Interviewer: The target is a glutathione-dependent formaldehyde-activating enzyme from Pseudomonadota, or possibly one domain of it: MSHSGNCLCGGVRYVLRGELGPITLCHCSQCRKAQGGAAAAVSPVCTAEFEITQGRDLLRAWESSPGKERVFCGRCGSPLYSRRVAETDFPRLRIGSLDAPVGPRPMSSSAARPTGT

The starting design is a 75-residue minibinder: KIIIIIKIIKTIKIINKLERKMRKIKRKAYKLMAEGDSKENQRKVRKLARKVRKLDKRLRRNERILRILIKILLN

Folding the sequences together gives this model.
Amino acid sequence: MSHSGNCLCGGVRYVLRGELGPITLCHCSQCRKAQGGAAAAVSPVCTAEFEITQGRDLLRAWESSPGKERVFCGRCGSPLYSRRVAETDFPRLRIGSLDAPVGPRPMSSSAARPTGT
Amino acid sequence: KIIIIIKIIKTIKIINKLERKMRKIKRKAYKLMAEGDSKENQRKVRKLARKVRKLDKRLRRNERILRILIKILLN
């Protein structure tokens, strides 16, 4: 299974050759400020399966706290992933950057809900 | 012709086994990450990541083999 994504301007593109990890919502103040929302929806992914296919030179990293970098498109500002210096093998992907929507959502009246794609 | 089909089936089985093994290792790593950031857990996560990288290399090689075998069968 494969996923793809990009930043808002389309300059940075990536592919993920594996499945997403567990999707979580982070409500901490850094995630709120970095994304402009109530939470960041994130999934760990494996670096071996994750490839920037376009626009690597547009990427910028900001060390938001000691040992944690937030990677975003330097042209449009779109958050893409974060990583820790001590565990570079499993970056946390911002799933809002995926081409197709995924993730949990509240079920209001439906009998079924999507399972990660 | 039948030999090629047998090789294709074997290669698909290897690919599926590698994918299942990688999924198990990733799940184990994600559990350790959720338990905390101790130096011991970080070391264990790095070890598991190396295993995933090795399995990924084998997966890519077998995917190339499968593509070649399919080309041979279709010619």
């Amino acid at each position: 299974m494969s996923h793809s994504g990009n930043c808002l301007c389309g300059g940075v593109r990536y592919v993920l050759r594996g499945e997403l990890g567990p999707i979580t919502l982070c409500h901490c103040s850094q995630c709120r400020k970095a994304q402009g929302g109530a939470a960041a929806a994130v999934s760990p992914v494996c670096t071996a399966e994750f490839e920037i296919t376009q626009g690597r030179d547009l990427l910028r990293a900001w060390e938001s706290s000691p040992g944690k970098e937030r990677v975003f498109c330097g042209r449009c500002g779109s958050p893409l992933y974060s990583r820790r210096v001590a565990e570079t093998d499993f970056p946390r992907l911002r799933i809002g950057s995926l081409d197709a929507p995924v993730g949990p959502r509240p079920m209001s009246s439906s009998a079924a809900r999507p399972t990660g794609t | 012709k039948i030999i090629i089909i047998i090789k294709i089936i074997k290669t698909i089985k290897i690919i599926n086994k590698l994918e299942r093994k990688m999924r198990k290792i990733k799940r184990k790593a994600y559990k350790l990450m959720a338990e905390g950031d101790s130096k011991e857990n970080q070391r264990k996560v790095r070890k598991l990541a190396r295993k995933v990288r090795k399995l990924d290399k084998r997966l890519r090689r077998n995917e190339r083999i499968l593509r070649i075998l399919i080309k041979i069968l279709l010619n």

Where do they meet?

Designer: The target offers loops bearing Arg17 to Pro22, Val45, Cys46, Glu87, Asp89 and Phe90, with Ala48 and Glu49 in a helix and Pro44, Glu51 and Arg92 in strands. The binder's first helix puts Met22 and Lys26 against Glu49, and Ala29, Tyr30 and Met33 against Phe90. Its second helix runs from Val45, also on Phe90, to Arg60, near the target's Arg17. All structures and binding outcomes here are computed, not measured.

Interviewer: Are K26D and V52L together likely to make the binder stickier?

Designer: No, it is predicted to be far less sticky. Originally, the binder's Lys26 forms a salt bridge with the target's Glu49, and Val52 rests on the target's Cys46. The mutant has no reliable pose, so its contacts are unknown. Aspartate facing glutamate could be repulsive, but neither substitution can be blamed alone.

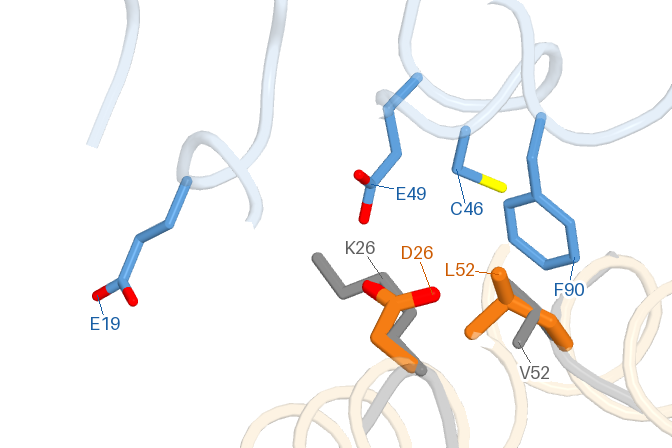
K26D and V52L overlaid on the earlier pose, with old side chains gray, new ones orange, and the target's Glu19, Cys46, Glu49 and Phe90 blue. Throughout, dashed lines are the polar contacts of just the one model drawn; the text goes by what most predictions agree on, which may be fewer bonds.

Interviewer: Gain, loss or no change from K26N with V45Y?

Designer: A large predicted loss, again without a trustworthy pose. Asparagine cannot keep the salt bridge to the target's Glu49, and tyrosine is much bulkier than the binder's Val45, which fits against Phe90. Either could be responsible.

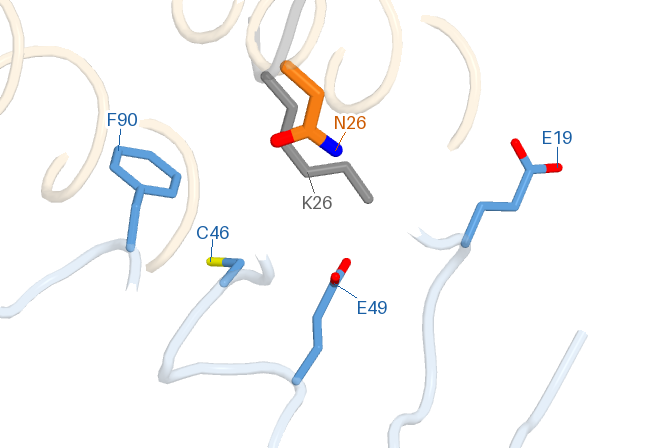
K26N overlaid on the earlier pose, near the target's Glu19, Cys46, Glu49 and Phe90.

Interviewer: Would K26S alone make a stronger or a weaker candidate?

Designer: Weaker, the prediction suggests. Serine only grazes the target's Cys46 and Glu49, and the salt bridge is gone. The binder's Arg27 and Tyr30 find new contacts, but Asp56 and Arg60 lose polar ones. I infer that position 26 needs length and positive charge to engage Glu49.

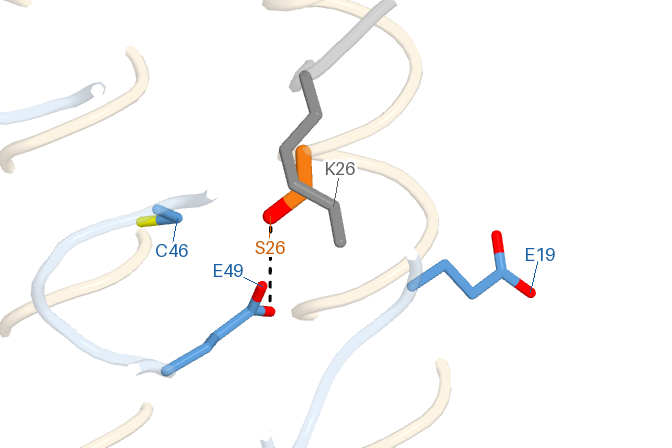
K26S with the target's Glu19, Cys46 and Glu49.

Interviewer: Does V45D make the association less stable?

Designer: Yes, the modelled association is less stable. Valine on the binder's second helix lies against the target's Phe90, whereas aspartate hardly reaches it. A carboxylate is probably a poor partner for that hydrophobic ring, and new packing between the binder's Met33 and the target's Pro44 does not compensate.

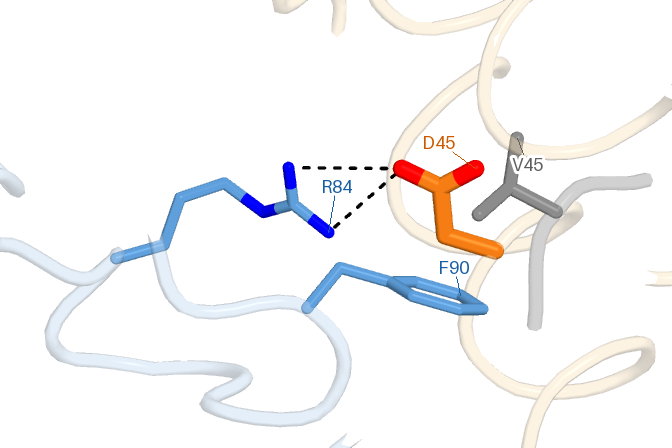
V45D with the target's Arg84 and Phe90.

Interviewer: What is the expected binding outcome of R53A?

Designer: Probably improved binding, and this mutant becomes the running best. The binder's Arg53 had a salt bridge with the target's Asp89, while alanine merely brushes Ala48. Further along the helix, Arg60 trades a backbone hydrogen bond for packing on the target's Arg17, and Asp56 comes close to the like-charged Glu49. These contacts do not explain the gain, though they show that a salt bridge can be dispensable.

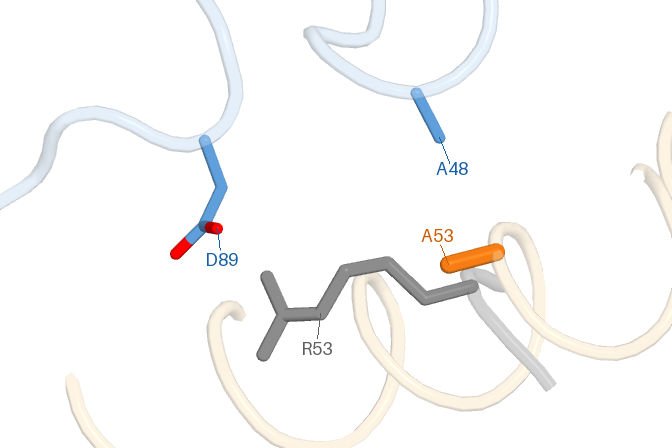
R53A with the target's Ala48 and Asp89.

Interviewer: Would a K26R mutant bind less well than the running best?

Designer: Yes, less well, by prediction. Arginine packs against the target's Glu49 and forms a salt bridge with it, just as lysine does. The contacts offer no reason for the drop, but keeping the charge evidently does not guarantee the same result.

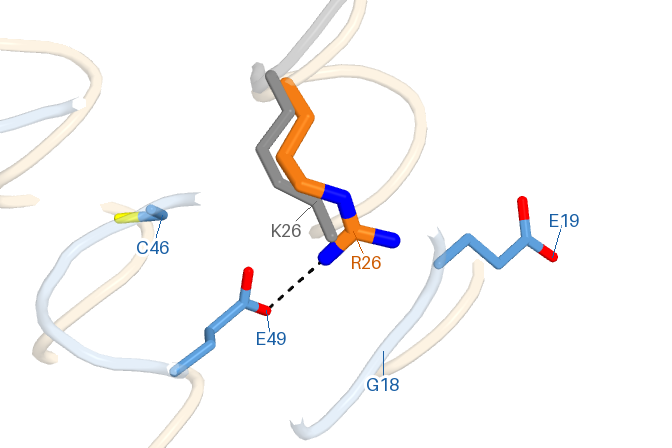
K26R with the target's Gly18, Glu19, Cys46 and Glu49.

Interviewer: Is K26R combined with A53D likely to make it stickier?

Designer: No, it is computed to be much less sticky. Here Arg26 pairs with the target's Glu19 as well as Glu49, and Asp53 presses on Ala48, which alanine only brushed. Since K26R alone costs less, the aspartate seems to add to the damage, perhaps by bringing negative charge toward an acidic surface.

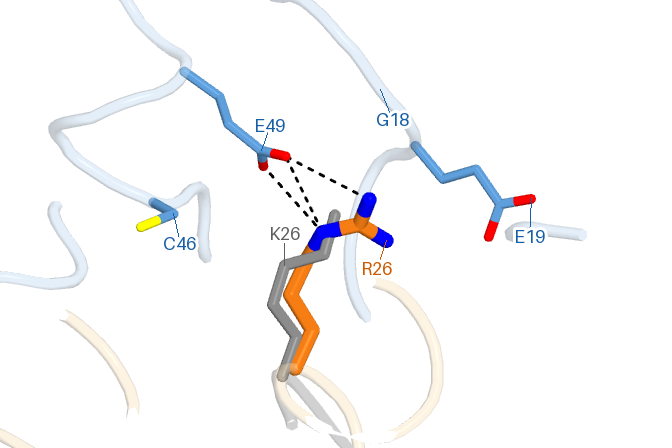
K26R from the double mutant, with the target's Gly18, Glu19, Cys46 and Glu49.

Interviewer: Gain, loss or no change from R46M?

Designer: A predicted loss. The binder's Arg46 sits at the edge of the interface, skimming the target's Ala86 and Asp89, and methionine skims only Asp89. Positive charge near that aspartate may help in this design, but such faint contacts explain little.

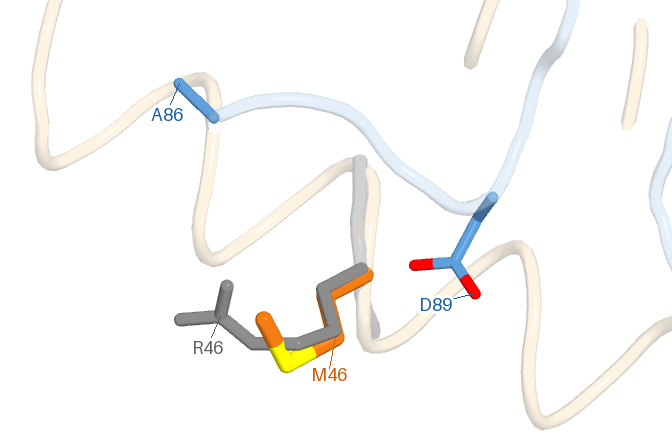
R46M with the target's Ala86 and Asp89.

Interviewer: Would M22K with D56M make a stronger or a weaker candidate?

Designer: Stronger, according to the prediction, and both substitutions join R53A in the running best. On the first helix, Met22 had little contact with the target's Glu49. Lys22 packs against it, forms a salt bridge with it and hydrogen bonds to the backbone of Arg17. On the second helix, Asp56 paired with Arg17 but sat close to Glu49, whereas Met56 nestles against Arg17, Ala48 and Glu49. The binder's Lys26 and Arg60 also gain backbone hydrogen bonds, while Val45 and Ala49 lose some packing.

Together the substitutions plausibly suit Glu49, adding an opposite charge and removing a like one, but their contributions cannot be separated.

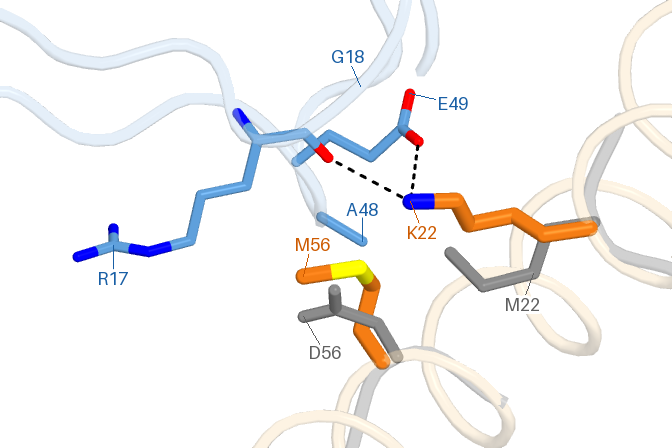
D56M and M22K with the target's Arg17, Gly18, Ala48 and Glu49.

Interviewer: Does K26Y make the association less stable?

Designer: Yes, less stable in the prediction. Tyrosine packs on the target's Cys46, Glu49 and Phe90 and hydrogen bonds to Glu49. However, it gives up lysine's salt bridge and its hydrogen bond to the Glu19 backbone. The binder's Lys22 also loses its bond to Arg17, and Arg23 its salt bridge to Glu19. Broader packing apparently cannot replace that polar network.

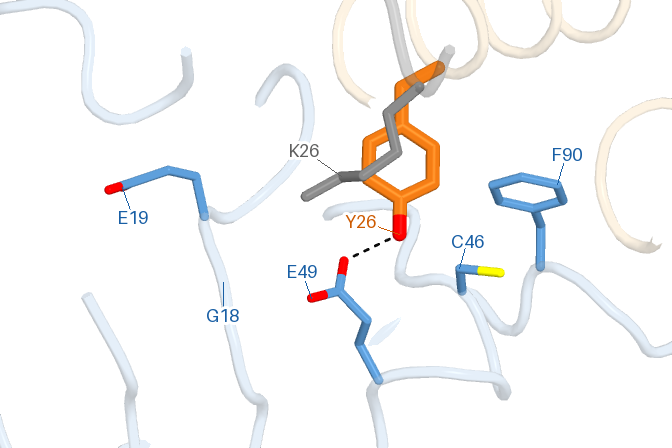
K26Y with the target's Gly18, Glu19, Cys46, Glu49 and Phe90.

Interviewer: What is the expected binding outcome of M56W?

Designer: Probably greatly diminished binding. Methionine lies against the target's Arg17, Ala48 and Glu49, but tryptophan keeps only Glu49. The binder's Lys22 and Lys26 both lose their hydrogen bonds to the target's backbone. A flexible chain can presumably settle into this spot where a broad, rigid ring cannot.

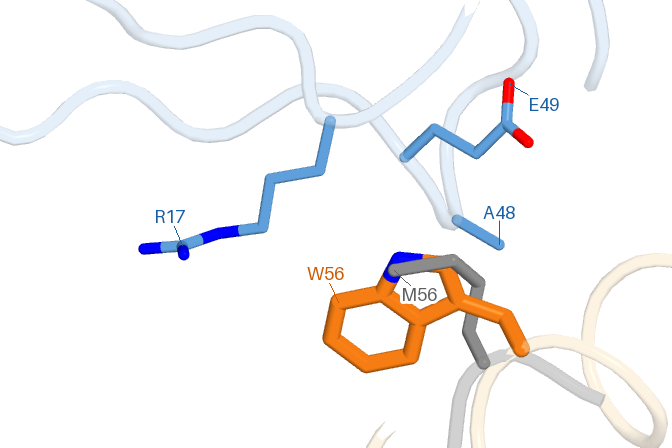
M56W with the target's Arg17, Ala48 and Glu49.

Interviewer: Would an A49F mutant bind less well than the running best?

Designer: Yes, it is predicted to bind far less well. The binder's Ala49 rests on the target's Asp89, and phenylalanine extends that contact to Cys46 and Phe90. Meanwhile, the binder's Ala29 and Tyr30 lose Phe90, and Lys22 loses its hydrogen bond to Arg17. The new ring seems to gain its contacts by crowding out the first helix.

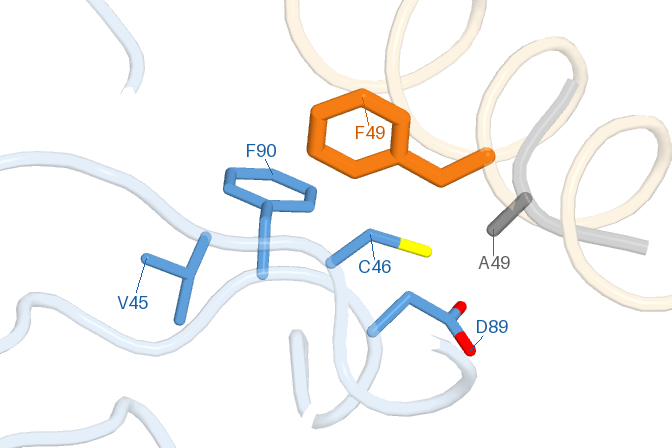
A49F with the target's Val45, Cys46, Asp89 and Phe90.

Interviewer: Is R46M likely to make the current running best stickier?

Designer: No, predicted binding is essentially unchanged, so the substitution is not kept. Here the binder's Arg46 hydrogen bonds to the backbone of the target's Ala86, while methionine just grazes Asp89. That bond appears expendable, and the contacts do not show why the same substitution cost more earlier.

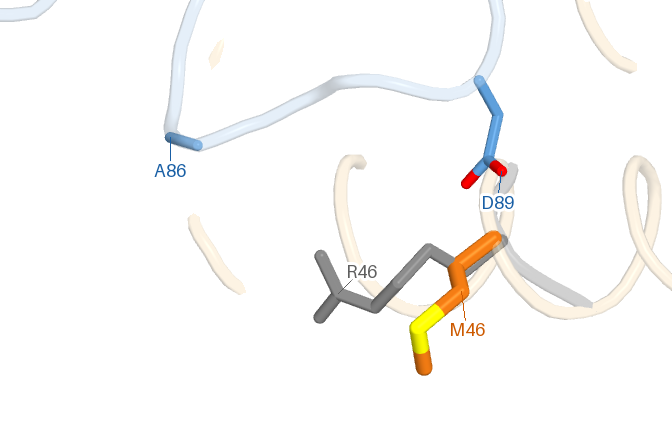
R46M with the target's Ala86 and Asp89.

Interviewer: Gain, loss or no change from K26R, with Lys22 and Met56 in place?

Designer: A predicted gain, so Arg26 enters the running best. Lysine had a salt bridge to the target's Glu49 and a hydrogen bond to the Glu19 backbone. Arginine forms salt bridges with both glutamates and packs along Gly18 too. The binder's Arg27 replaces Arg23 in pairing with Glu19, and Tyr30 gains a hydrogen bond to the Glu19 backbone and packing on Leu20, although Arg60 loses its bond to Ala48.

Arginine's broad charged tip suits a place between acids. Yet it also reached both in the A53D mutant, and it hurt before Lys22 and Met56 arrived, so the benefit seems to depend on its neighbours.

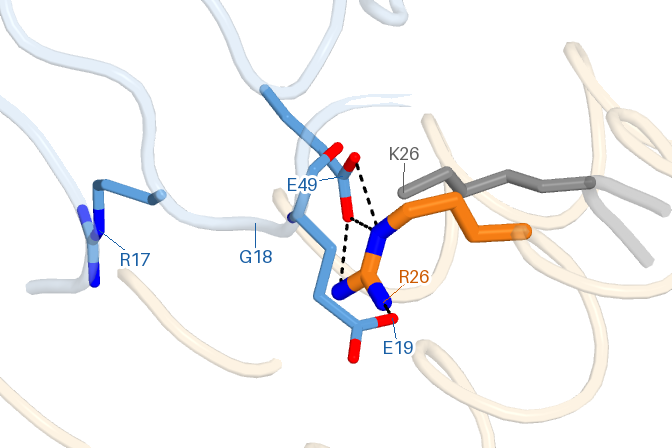
K26R with the target's Arg17, Gly18, Glu19 and Glu49.

Interviewer: Would V52R make a stronger or a weaker candidate?

Designer: Much weaker, the prediction indicates. The binder's Val52 sits against the target's Cys46 and Glu49. Arginine keeps Cys46, reaches Phe90 and forms a salt bridge with Glu49, but the whole pose shifts, and Lys22 loses its hold on both Glu49 and Arg17. The newcomer may be too long for this position and may compete for an acid that already has partners.

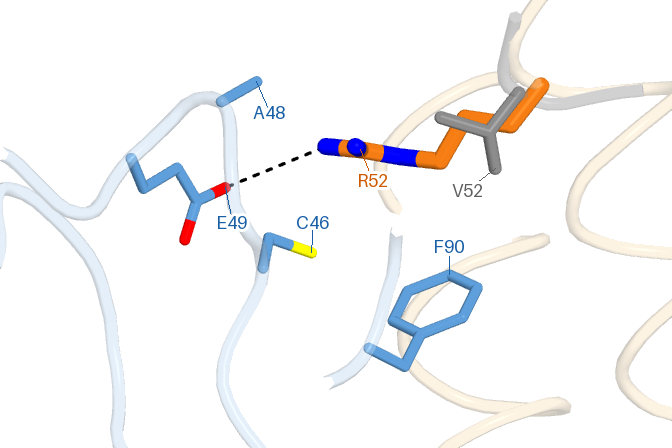
V52R with the old binder overlaid on the new pose, beside the target's Cys46, Ala48, Glu49 and Phe90.

Interviewer: Does E63W make the association less stable?

Designer: No, computed stability is about the same, and Glu63 stays. This residue on the binder's second helix forms a salt bridge with the target's Arg17, and tryptophan packs against that arginine instead. Aromatic rings often lie well on arginine, so one interaction may simply replace the other.

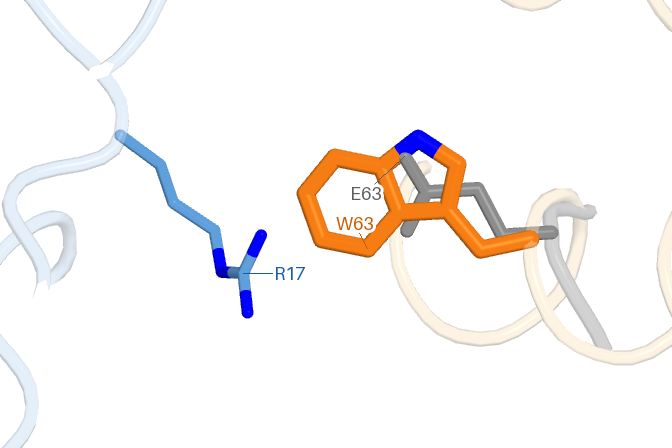
E63W with the target's Arg17.

Interviewer: Which design comes out best overall?

Designer: The one carrying M22K, K26R, R53A and D56M. It has a confidently modelled interface and is predicted to bind far better than the start: KIIIIIKIIKTIKIINKLERKKRKIRRKAYKLMAEGDSKENQRKVRKLARKVAKLMKRLRRNERILRILIKILLN

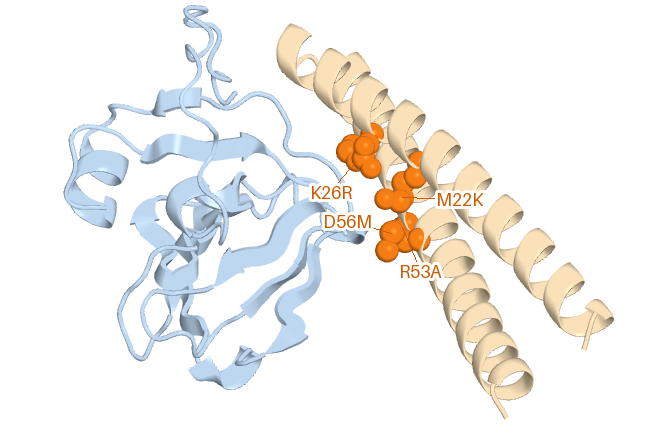
The final complex, with the target pale blue, the binder pale orange and the side chains that differ from the start as orange spheres.

Interviewer: What does this target want from a binder?

Designer: The predictions favor long, positive side chains from the first helix facing the target's Glu19 and Glu49: Lys22, supported by flexible Met56 on the second helix, and, with that pair present, Arg26. They also favor hydrophobic cover for the target's Phe90, supplied by the binder's Ala29, Tyr30, Met33, Val45 and Ala49, though the first three are never varied. On the second helix, alanine suits positions 49 and 53 and valine suits 52, while 63 accepts either glutamate or tryptophan.

They argue against uncharged residues at binder position 26, aspartate at 45 or 53, large rings at 49 or 56, and arginine at 52. A new contact tends not to pay when it dislodges the residues already holding the target.